# Reshaping a minibinder against a 5'-deoxynucleotidase

The starting design is a 71-residue helical minibinder that lays its second and third helices across a mostly helical patch of a 5'-deoxynucleotidase. All the complexes here are computer models, and every binding outcome is a prediction drawn from them.

Target sequence: MQQQHFLAYLYRLRYIERWSLMRNSTRENVAEHSYHTALLAHLLCTIARDVFGRDVDPDKAASRALFHDATEVITGDIPTPVKHHNPALLSNFRDLERLAAERLLGTVPPELIGAYEPLLMRQTQDDELNRYVKAADILDGYLKCVSEMSAGNREFATARRQFEKRLAALGMPEIDWFLNRLAPSFEKTIDELSERDPDGDPDDDADAD

Starting binder: NDEDFDKLSEDEKLDVTTRELERYNKQLEKELKAAKASGSDDDSEAEQKKIKAKYAKLKLKVIRRLLRSLQ

Predicted complex (target, then binder):
């Protein structure tokens, strides 16, 4: 009988450290990244739907994003520059990811395979939701760089510029909307986030008591 | 050995790792071919899965050495 270790495997994502080639002010594990990417995928699809009138499902995108790095519990986190150094390395990493996904799927209870197979055995062809999941993944990397730079860590300066180029190359108005409206808050302290809008109506403050 | 590997340039480390992965790919193909030739379909599939898992572990070990050395 196959052992049904699926959830226990995924819980180990919190032990897989990201950004291993960088000096980090704040450590980040894959479970945190998966949660952040799910939040961003949901938000980007909500912007797509409610601001730009697109037919996308934020809940489905968030689910895909939550599981998008699940295989790293087996493979570990492999930095993008290493993975893409040459075509042979990339091909080997893709093979290892596919085998890891198959191994994880083998630990899913049989009654649940239908739900988790599409999340673990990701399609190789792009569809509309996968565009938003990929954008969320890139955007999370950008926000990590913004956070590290705000903490004074200039080691992330080149990575930030690289993420900015990747975000621009997506050609997605939802990303532009995010960067103009929401991203500036990521450079603020908790006290700054708690402040009222300085251009707000002064009479509203008098009523708050 | 690991000490000699650590002395290589970053590009050399990546090239050595690529060659080691490709050596494992050749040995994997050889073992899979032997497993396909030797048994019933069910026994052959089980043996092939074991062989694939063996080489995945070996390849991940080489990749982890690379990442530790690049840090």
């Amino acid at each position: 009988m196959q052992q049904q270790h699926f959830l226990a495997y995924l819980y180990r994502l919190r032990y897989i450290e990201r950004w291993s080639l960088m000096r980090n002010s704040t450590r980040e594990n894959v479970a945190e990244h998966s949660y952040h990417t799910a939040l961003l995928a949901h938000l980007l699809c909500t912007i797509a739907r409610d601001v730009f009138g697109r037919d996308v499902d934020p809940d489905k995108a968030a689910s895909r994003a939550l599981f998008h790095d699940a295989t790293e519990v087996i493979t570990g986190d492999i930095p993008t520059p290493v993975k893409h150094h040459n075509p042979a390395l990339l091909s080997n990493f893709r093979d290892l990811e596919r085998l890891a996904a198959e191994r994880l799927l083998g630990t899913v209870p049989p009654e649940l395979i239908g739900a988790y197979e599409p999340l673990l055995m990701r399609q190789t062809q792009d569809d509309e939701l996968n565009r938003y999941v990929k954008a969320a993944d890139i955007l999370d990397g950008y926000l990590k760089c913004v956070s590290e730079m705000s903490a004074g860590n200039r080691e992330f300066a080149t990575a930030r510029r690289q993420f900015e180029k990747r975000l621009a190359a997506l050609g997605m108005p939802e990303i532009d909307w995010f960067l103009n409206r929401l991203a500036p808050s990521f450079e603020k302290t908790i006290d700054e986030l708690s402040e009222r809008d300085p251009d707000g109506d002064p009479d509203d403050d008098a009523d708050a008591d | 050995n690991d000490e000699d590997f650590d002395k290589l340039s970053e590009d050399e480390k990546l090239d050595v790792t690529t060659r080691e992965l490709e050596r494992y790919n050749k040995q994997l193909e050889k073992e899979l071919k032997a497993a396909k030739a030797s048994g019933s379909d069910d026994d052959s599939e089980a043996e092939q899965k074991k062989i694939k898992a063996k080489y995945a572990k070996l390849k991940l070990k080489v990749i982890r050495r690379l990442l530790r050395s690049l840090q």

On the binder's second helix, Leu14 rests against target His85 and Leu89, while Glu22 and Asn25 hydrogen-bond to target Asn92. Its third helix sets Leu60, Ile63 and Leu67 against a largely nonpolar strip that includes target Leu96, Phe93, Ile78 and Val82.

Each mutant is built from the working design, meaning the best so far. Substituted residues always belong to the binder.

## p.Leu14Gln, p.Thr18Met, p.Glu22Arg and p.Leu60Phe

Leu14 and Thr18 share target Leu89, Thr18 and Glu22 hydrogen-bond to target Asn86 and Asn92 respectively, and Leu60 touches target Thr75 and Leu96. The predicted effect of replacing all four is a sharp drop in binding. No reliable pose emerges, leaving the cause open.

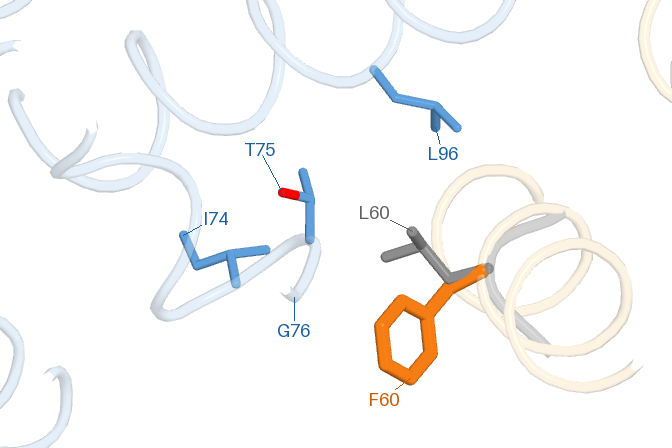
The p.Leu60Phe substitution overlaid on the earlier pose near target Thr75 and Leu96, with the old side chain gray, the new one orange and target residues blue. Here and below, any dashes link polar atoms that lie close in one sampled model; some don't hold up in repeat predictions, and the text doesn't count them.

## p.Leu66Pro and p.Leu67Asn

Leu67 sits against target Val82, which Leu66 only grazes. With these substitutions in place, predicted binding is much weaker. The pose shifts, and Asn67 trades Val82 for target Pro79 and a hydrogen bond to target Ser20. Proline may strain the helix, while asparagine is a poor partner for valine.

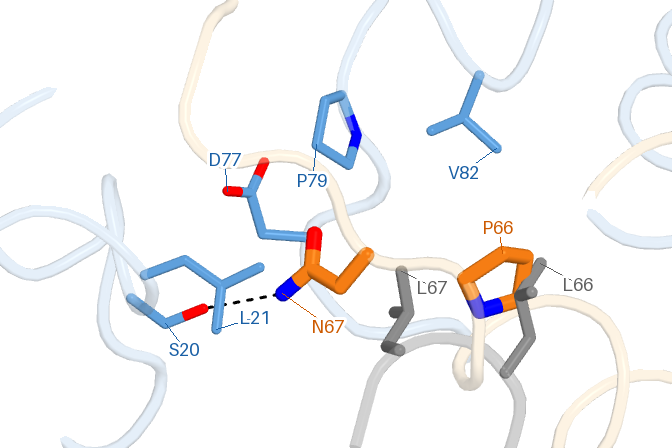
The p.Leu67Asn and p.Leu66Pro substitutions beside target Ser20, Pro79 and Val82.

## p.Leu70Tyr and p.Gln71Ser

At the binder's tip, Leu70 brushes target Leu21 and Val82, and Gln71 lies against target Ser20. Set against the working design, this mutant is computed to bind far less well. Tyr70 engages both of leucine's neighbors, but Ser71 has no lasting contact. Binder Ile63 loses target Ile78, and binder Leu67 moves there from Val82, so the ring may disturb nearby packing.

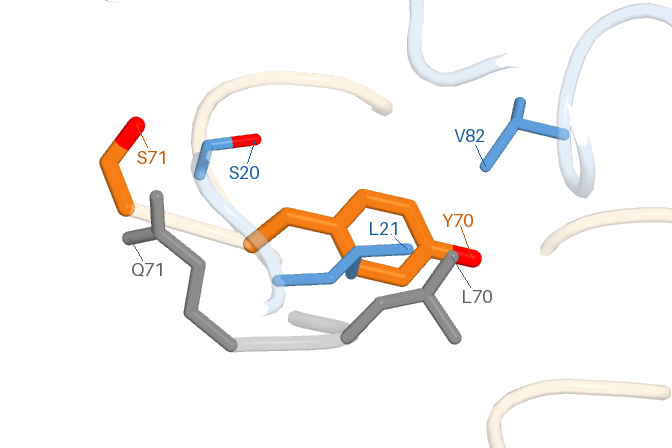
The p.Leu70Tyr and p.Gln71Ser substitutions near target Ser20, Leu21 and Val82.

## p.Leu14Tyr and p.Ile63Val

Leu14 touches target His85 and Leu89, and Ile63 meets target Ile78 and Phe93. Together, the substitutions improve predicted binding, and this mutant becomes the working design. Tyr14 keeps both partners and adds target Val82, while the smaller Val63 retains isoleucine's contacts. The ring's broader coverage is a plausible reason, though neither change is tested alone.

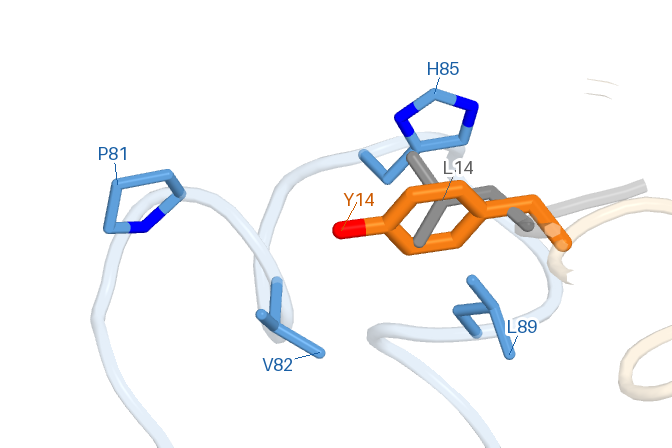
The p.Leu14Tyr substitution among target Val82, His85 and Leu89.

## p.Leu60Ile, p.Val63Thr, p.Leu70Tyr and p.Gln71Glu

Leu60 contacts target Thr75 and Leu96, Val63 contacts target Ile78 and Phe93, and Leu70 and Gln71 skim target Leu21. With all four replaced, modeled binding is far weaker. Ile60 and Thr63 keep those partners, but Glu71 drifts free and binder Thr18 and Lys59 lose hydrogen bonds. One possible cost is that threonine, although shaped like valine, brings a hydroxyl into nonpolar surroundings.

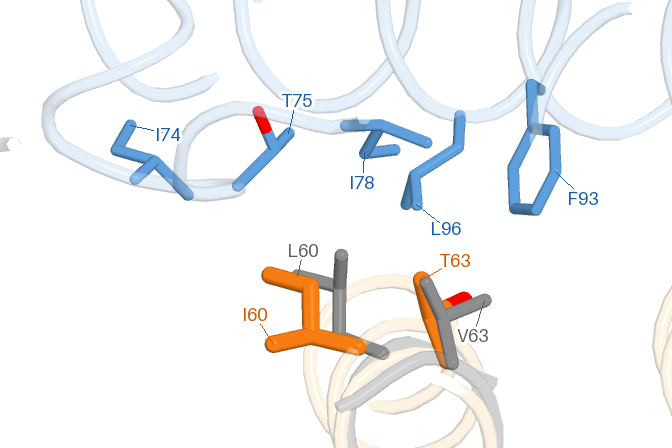
The p.Leu60Ile and p.Val63Thr substitutions with target Thr75, Ile78, Phe93 and Leu96.

## p.Thr18Glu, p.Glu22Arg, p.Leu60Asn and p.Leu67Met

Thr18 hydrogen-bonds to target Asn86, Glu22 grazes target Ala88, and the two leucines cover target Thr75, Leu96 and Val82. This mutant falls well below the working design in predicted binding. Met67 still reaches Val82, Glu18 leans on target Ala88 and Leu89, and Arg22 finds no stable partner. Asn60 swaps leucine's packing for a hydrogen bond to the target Ile74 backbone, probably a poor exchange.

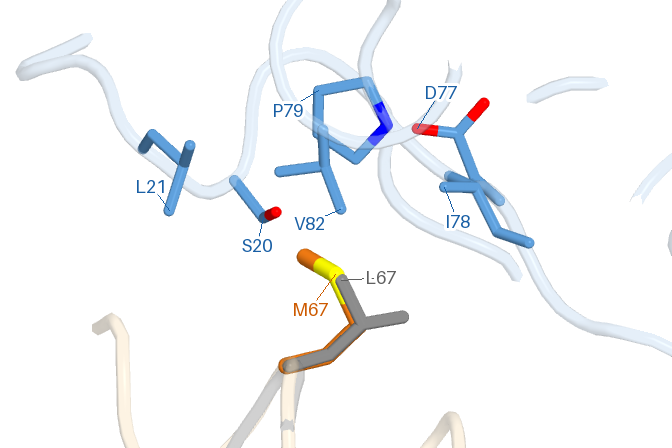
The p.Leu67Met substitution near target Pro79 and Val82.

## p.Tyr14Ser and p.Ala56Val

Tyr14 spans target Val82, His85 and Leu89, while Ala56 lightly touches target Leu96 and Leu99. The pair is predicted to reduce binding. Val56 settles against Leu99, and Ser14 keeps His85 and hydrogen-bonds to target Asn86, but loses Val82 and Leu89. That suggests position 14 benefits from a broad hydrophobic surface.

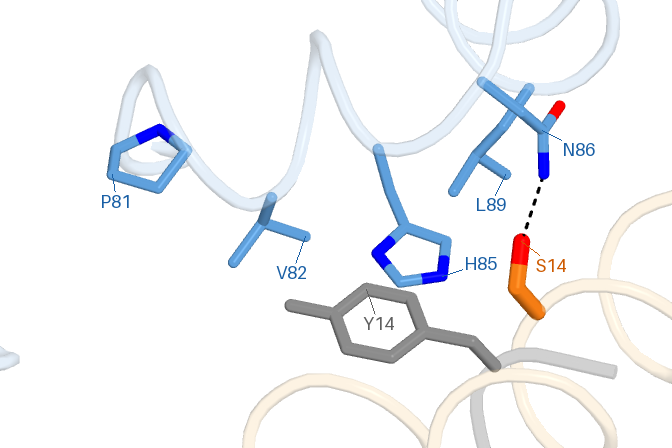
The p.Tyr14Ser substitution with target Val82, His85, Asn86 and Leu89.

## p.Leu21Met, p.Asn25Ser, p.Arg64Gln and p.Leu67Ala

Binder Leu21 and Asn25 meet target Asn92, Arg64 hydrogen-bonds to the target Ile74 backbone, and Leu67 covers target Val82. With these changes, expected binding is much weaker. Met21 and Ser25 hold on to Asn92, and Gln64 bonds to the neighboring target Thr75 backbone. Ala67 falls short of Val82 and binder Leu60 loses target Leu96, making thinner hydrophobic packing a likely contributor.

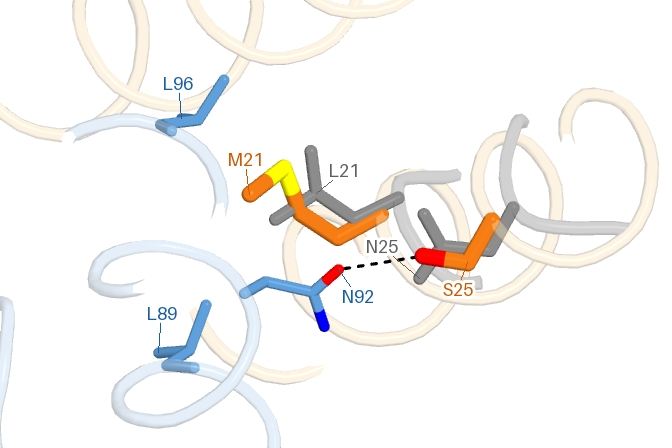
The p.Leu21Met and p.Asn25Ser substitutions around target Asn92.

## p.Asn25Ser and p.Ala56Gln

Asn25 hydrogen-bonds to target Asn92, and Ala56 just reaches target Leu96 and Leu99. In predicted binding, this mutant is indistinguishable from the working design, which stays. Ser25 keeps the bond. Gln56 lies against Leu99 and hydrogen-bonds to target Arg103 and the Leu96 backbone, while binder Lys52 gains a salt bridge to target Glu102. The new polar contacts may only repay the cost of shedding water.

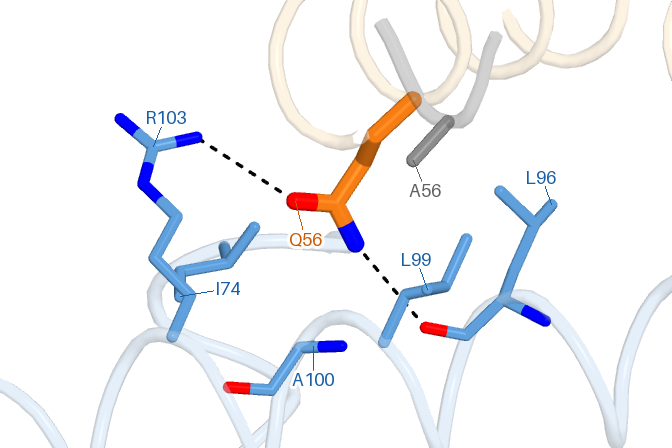
The p.Ala56Gln substitution beside target Leu96, Leu99 and Arg103.

## p.Leu21Glu, p.Leu66Phe, p.Leu70Gln and p.Gln71Phe

Binder Leu21 rests on target Asn92, while the other three only skim the region of target Ser20, Leu21 and Val82. The computed effect is a large loss of binding. The model offers no dependable pose to explain it, although charge at binder position 21 could be costly to bury.

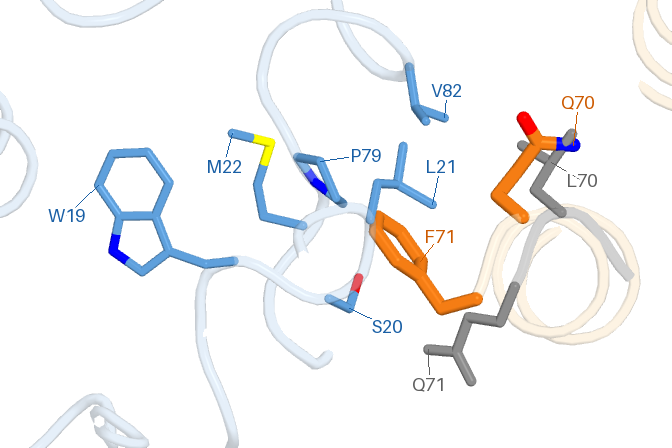
The p.Gln71Phe and p.Leu70Gln substitutions overlaid on the earlier pose near target Ser20, Leu21 and Val82.

## p.Thr18Ser, p.Glu22Met, p.Lys59Phe and p.Arg64Glu

Thr18, Lys59 and Arg64 hydrogen-bond to target Asn86, Asn92 and the Ile74 backbone respectively, and Glu22 brushes target Ala88. With all four exchanged, predicted binding is far weaker. The binder docks differently, with Phe59 on target Ile78, Val82 and Leu89, and Glu64 bonded to Asn92. Glutamate cannot donate hydrogen bonds as arginine does, which may help unseat the original pose.

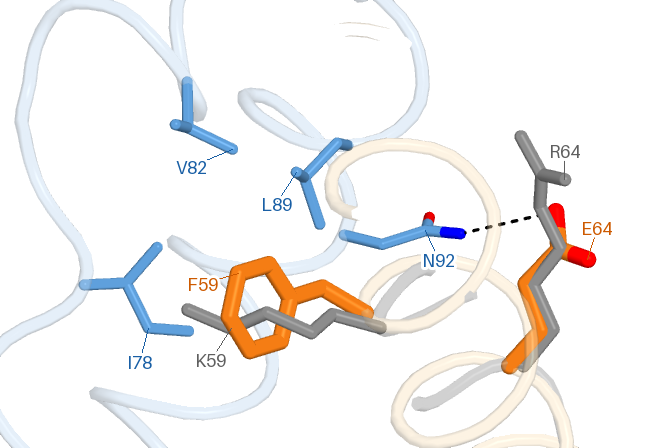
The p.Lys59Phe and p.Arg64Glu substitutions with target Ile78, Val82, Leu89 and Asn92, the old binder overlaid on the new pose.

## p.Val63Gln and p.Leu67Glu

Val63 and Leu67 together cover target Ile78, Phe93 and Val82. Compared with the working design, this mutant is predicted to bind far more poorly. Its placement is uncertain, but an amide and a carboxylate would likely find few partners on this greasy surface.

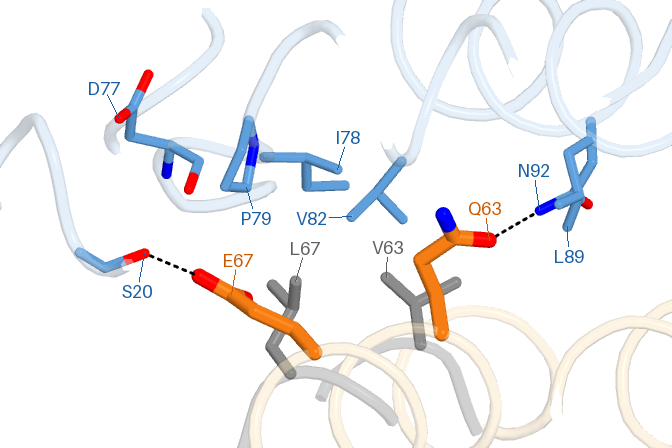
The p.Leu67Glu and p.Val63Gln substitutions near target Ile78 and Val82.

## p.Ala56Gly and p.Gln71Arg

Ala56 grazes target Leu96 and Leu99, and Gln71 grazes target Ser20 and Leu21. The substitutions do essentially nothing to predicted binding, and neither is kept. Both new residues make only glancing contact, suggesting that the originals contribute little.

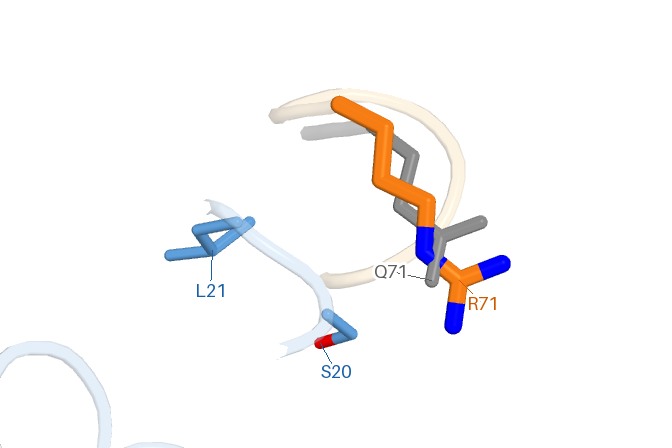
The p.Gln71Arg substitution beside target Ser20 and Leu21.

## p.Glu22Asp, p.Asn25Ser, p.Ala53Asp and p.Ala56Leu

Glu22 brushes target Ala88, Asn25 hydrogen-bonds to target Asn92, Ala53 has no regular partner, and Ala56 skims target Leu96 and Leu99. With these substitutions in place, predicted binding is stronger, and all four enter the working design.

Leu56 nestles among target Ile74, Leu99, Ala100 and Arg103, and Asp53 forms a salt bridge with that arginine. Asp22 takes over the Asn92 hydrogen bond as Ser25 recedes. Binder Leu28 reaches Leu99 and binder Lys52 pairs with target Glu102, although binder Thr18 and Lys59 lose hydrogen bonds.

Leucine seems to fill this space better than the smaller or polar residues tried, with complementary charges alongside. The credit belongs to the group, since no mutant isolates one change.

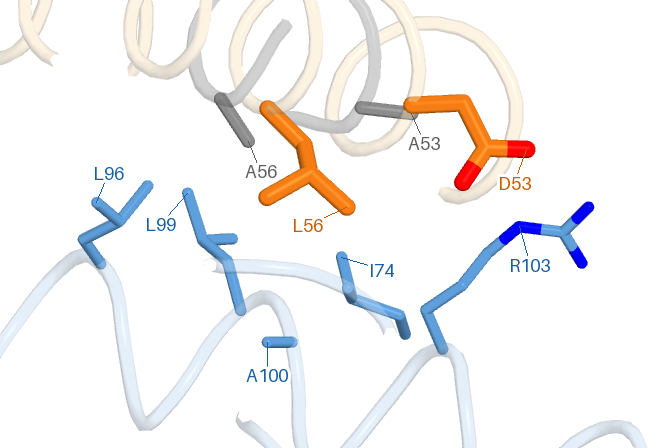
The p.Ala56Leu and p.Ala53Asp substitutions with target Ile74, Leu99, Ala100 and Arg103.

## p.Tyr14Phe and p.Ser25Tyr

Tyr14 covers target Val82, His85 and Leu89, while Ser25 hovers by target Asn92 and Asp95. Predicted binding is on a par with the working design, which is retained. Phe14 keeps all three partners, and Tyr25 lies against Asp95. At position 14, the ring appears to matter more than its hydroxyl.

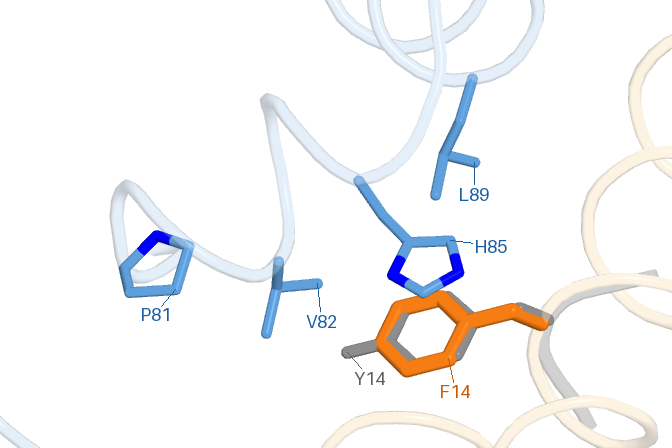
The p.Tyr14Phe substitution among target Val82, His85 and Leu89.

## p.Leu21Lys, p.Leu28Met, p.Leu60Phe and p.Val63Leu

Binder Leu21 touches target Asn92, Leu28 touches target Leu99, and Leu60 and Val63 cover target Ile74, Thr75, Leu96, Ile78 and Phe93. These changes are predicted to cut binding severely. No trustworthy pose appears, so crowding at positions 60 and 63, or the new charge at 21, can only be suspected.

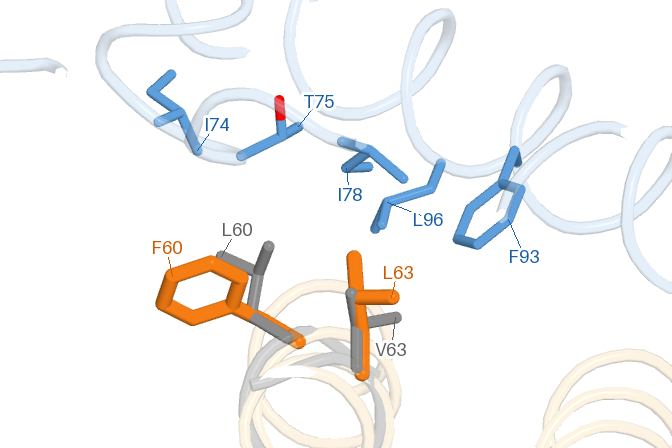
The p.Leu60Phe and p.Val63Leu substitutions near target Thr75, Ile78, Phe93 and Leu96.

## What this target wants

The best design carries p.Leu14Tyr, p.Glu22Asp, p.Asn25Ser, p.Ala53Asp, p.Ala56Leu and p.Ile63Val. Its interface is modeled with confidence, and its predicted binding is far better than the starting design's.

Final binder: NDEDFDKLSEDEKYDVTTRELDRYSKQLEKELKAAKASGSDDDSEAEQKKIKDKYLKLKLKVVRRLLRSLQ

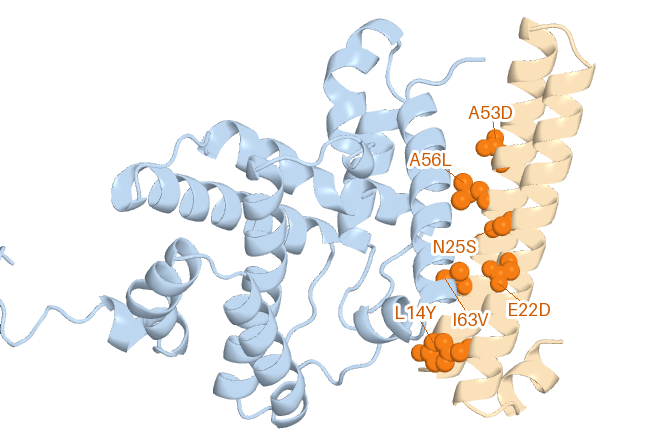
The whole final complex, with the target pale blue, the binder pale orange and side chains that differ from the start as orange spheres.

The predictions favor a row of aliphatic side chains on the binder's third helix: Leu56 by target Ile74 and Leu99, Leu60 on Thr75 and Leu96, Val63 on Ile78 and Phe93, and Leu67 on Val82. They also favor an aromatic ring at binder position 14, over target Val82, His85 and Leu89.

Around that core, the favored design pairs binder Asp53 with target Arg103, binder Lys52 with target Glu102, and binder Asp22 with target Asn92. Binder position 25 appears tolerant.

Every mutant that alters binder Leu21, Leu60, Arg64, Leu67 or Leu70 fares far worse in the models, though always alongside other substitutions. The predictions therefore favor keeping those residues, and avoiding polar groups in the hydrophobic row, extra bulk at 60 and 63, and proline within the third helix.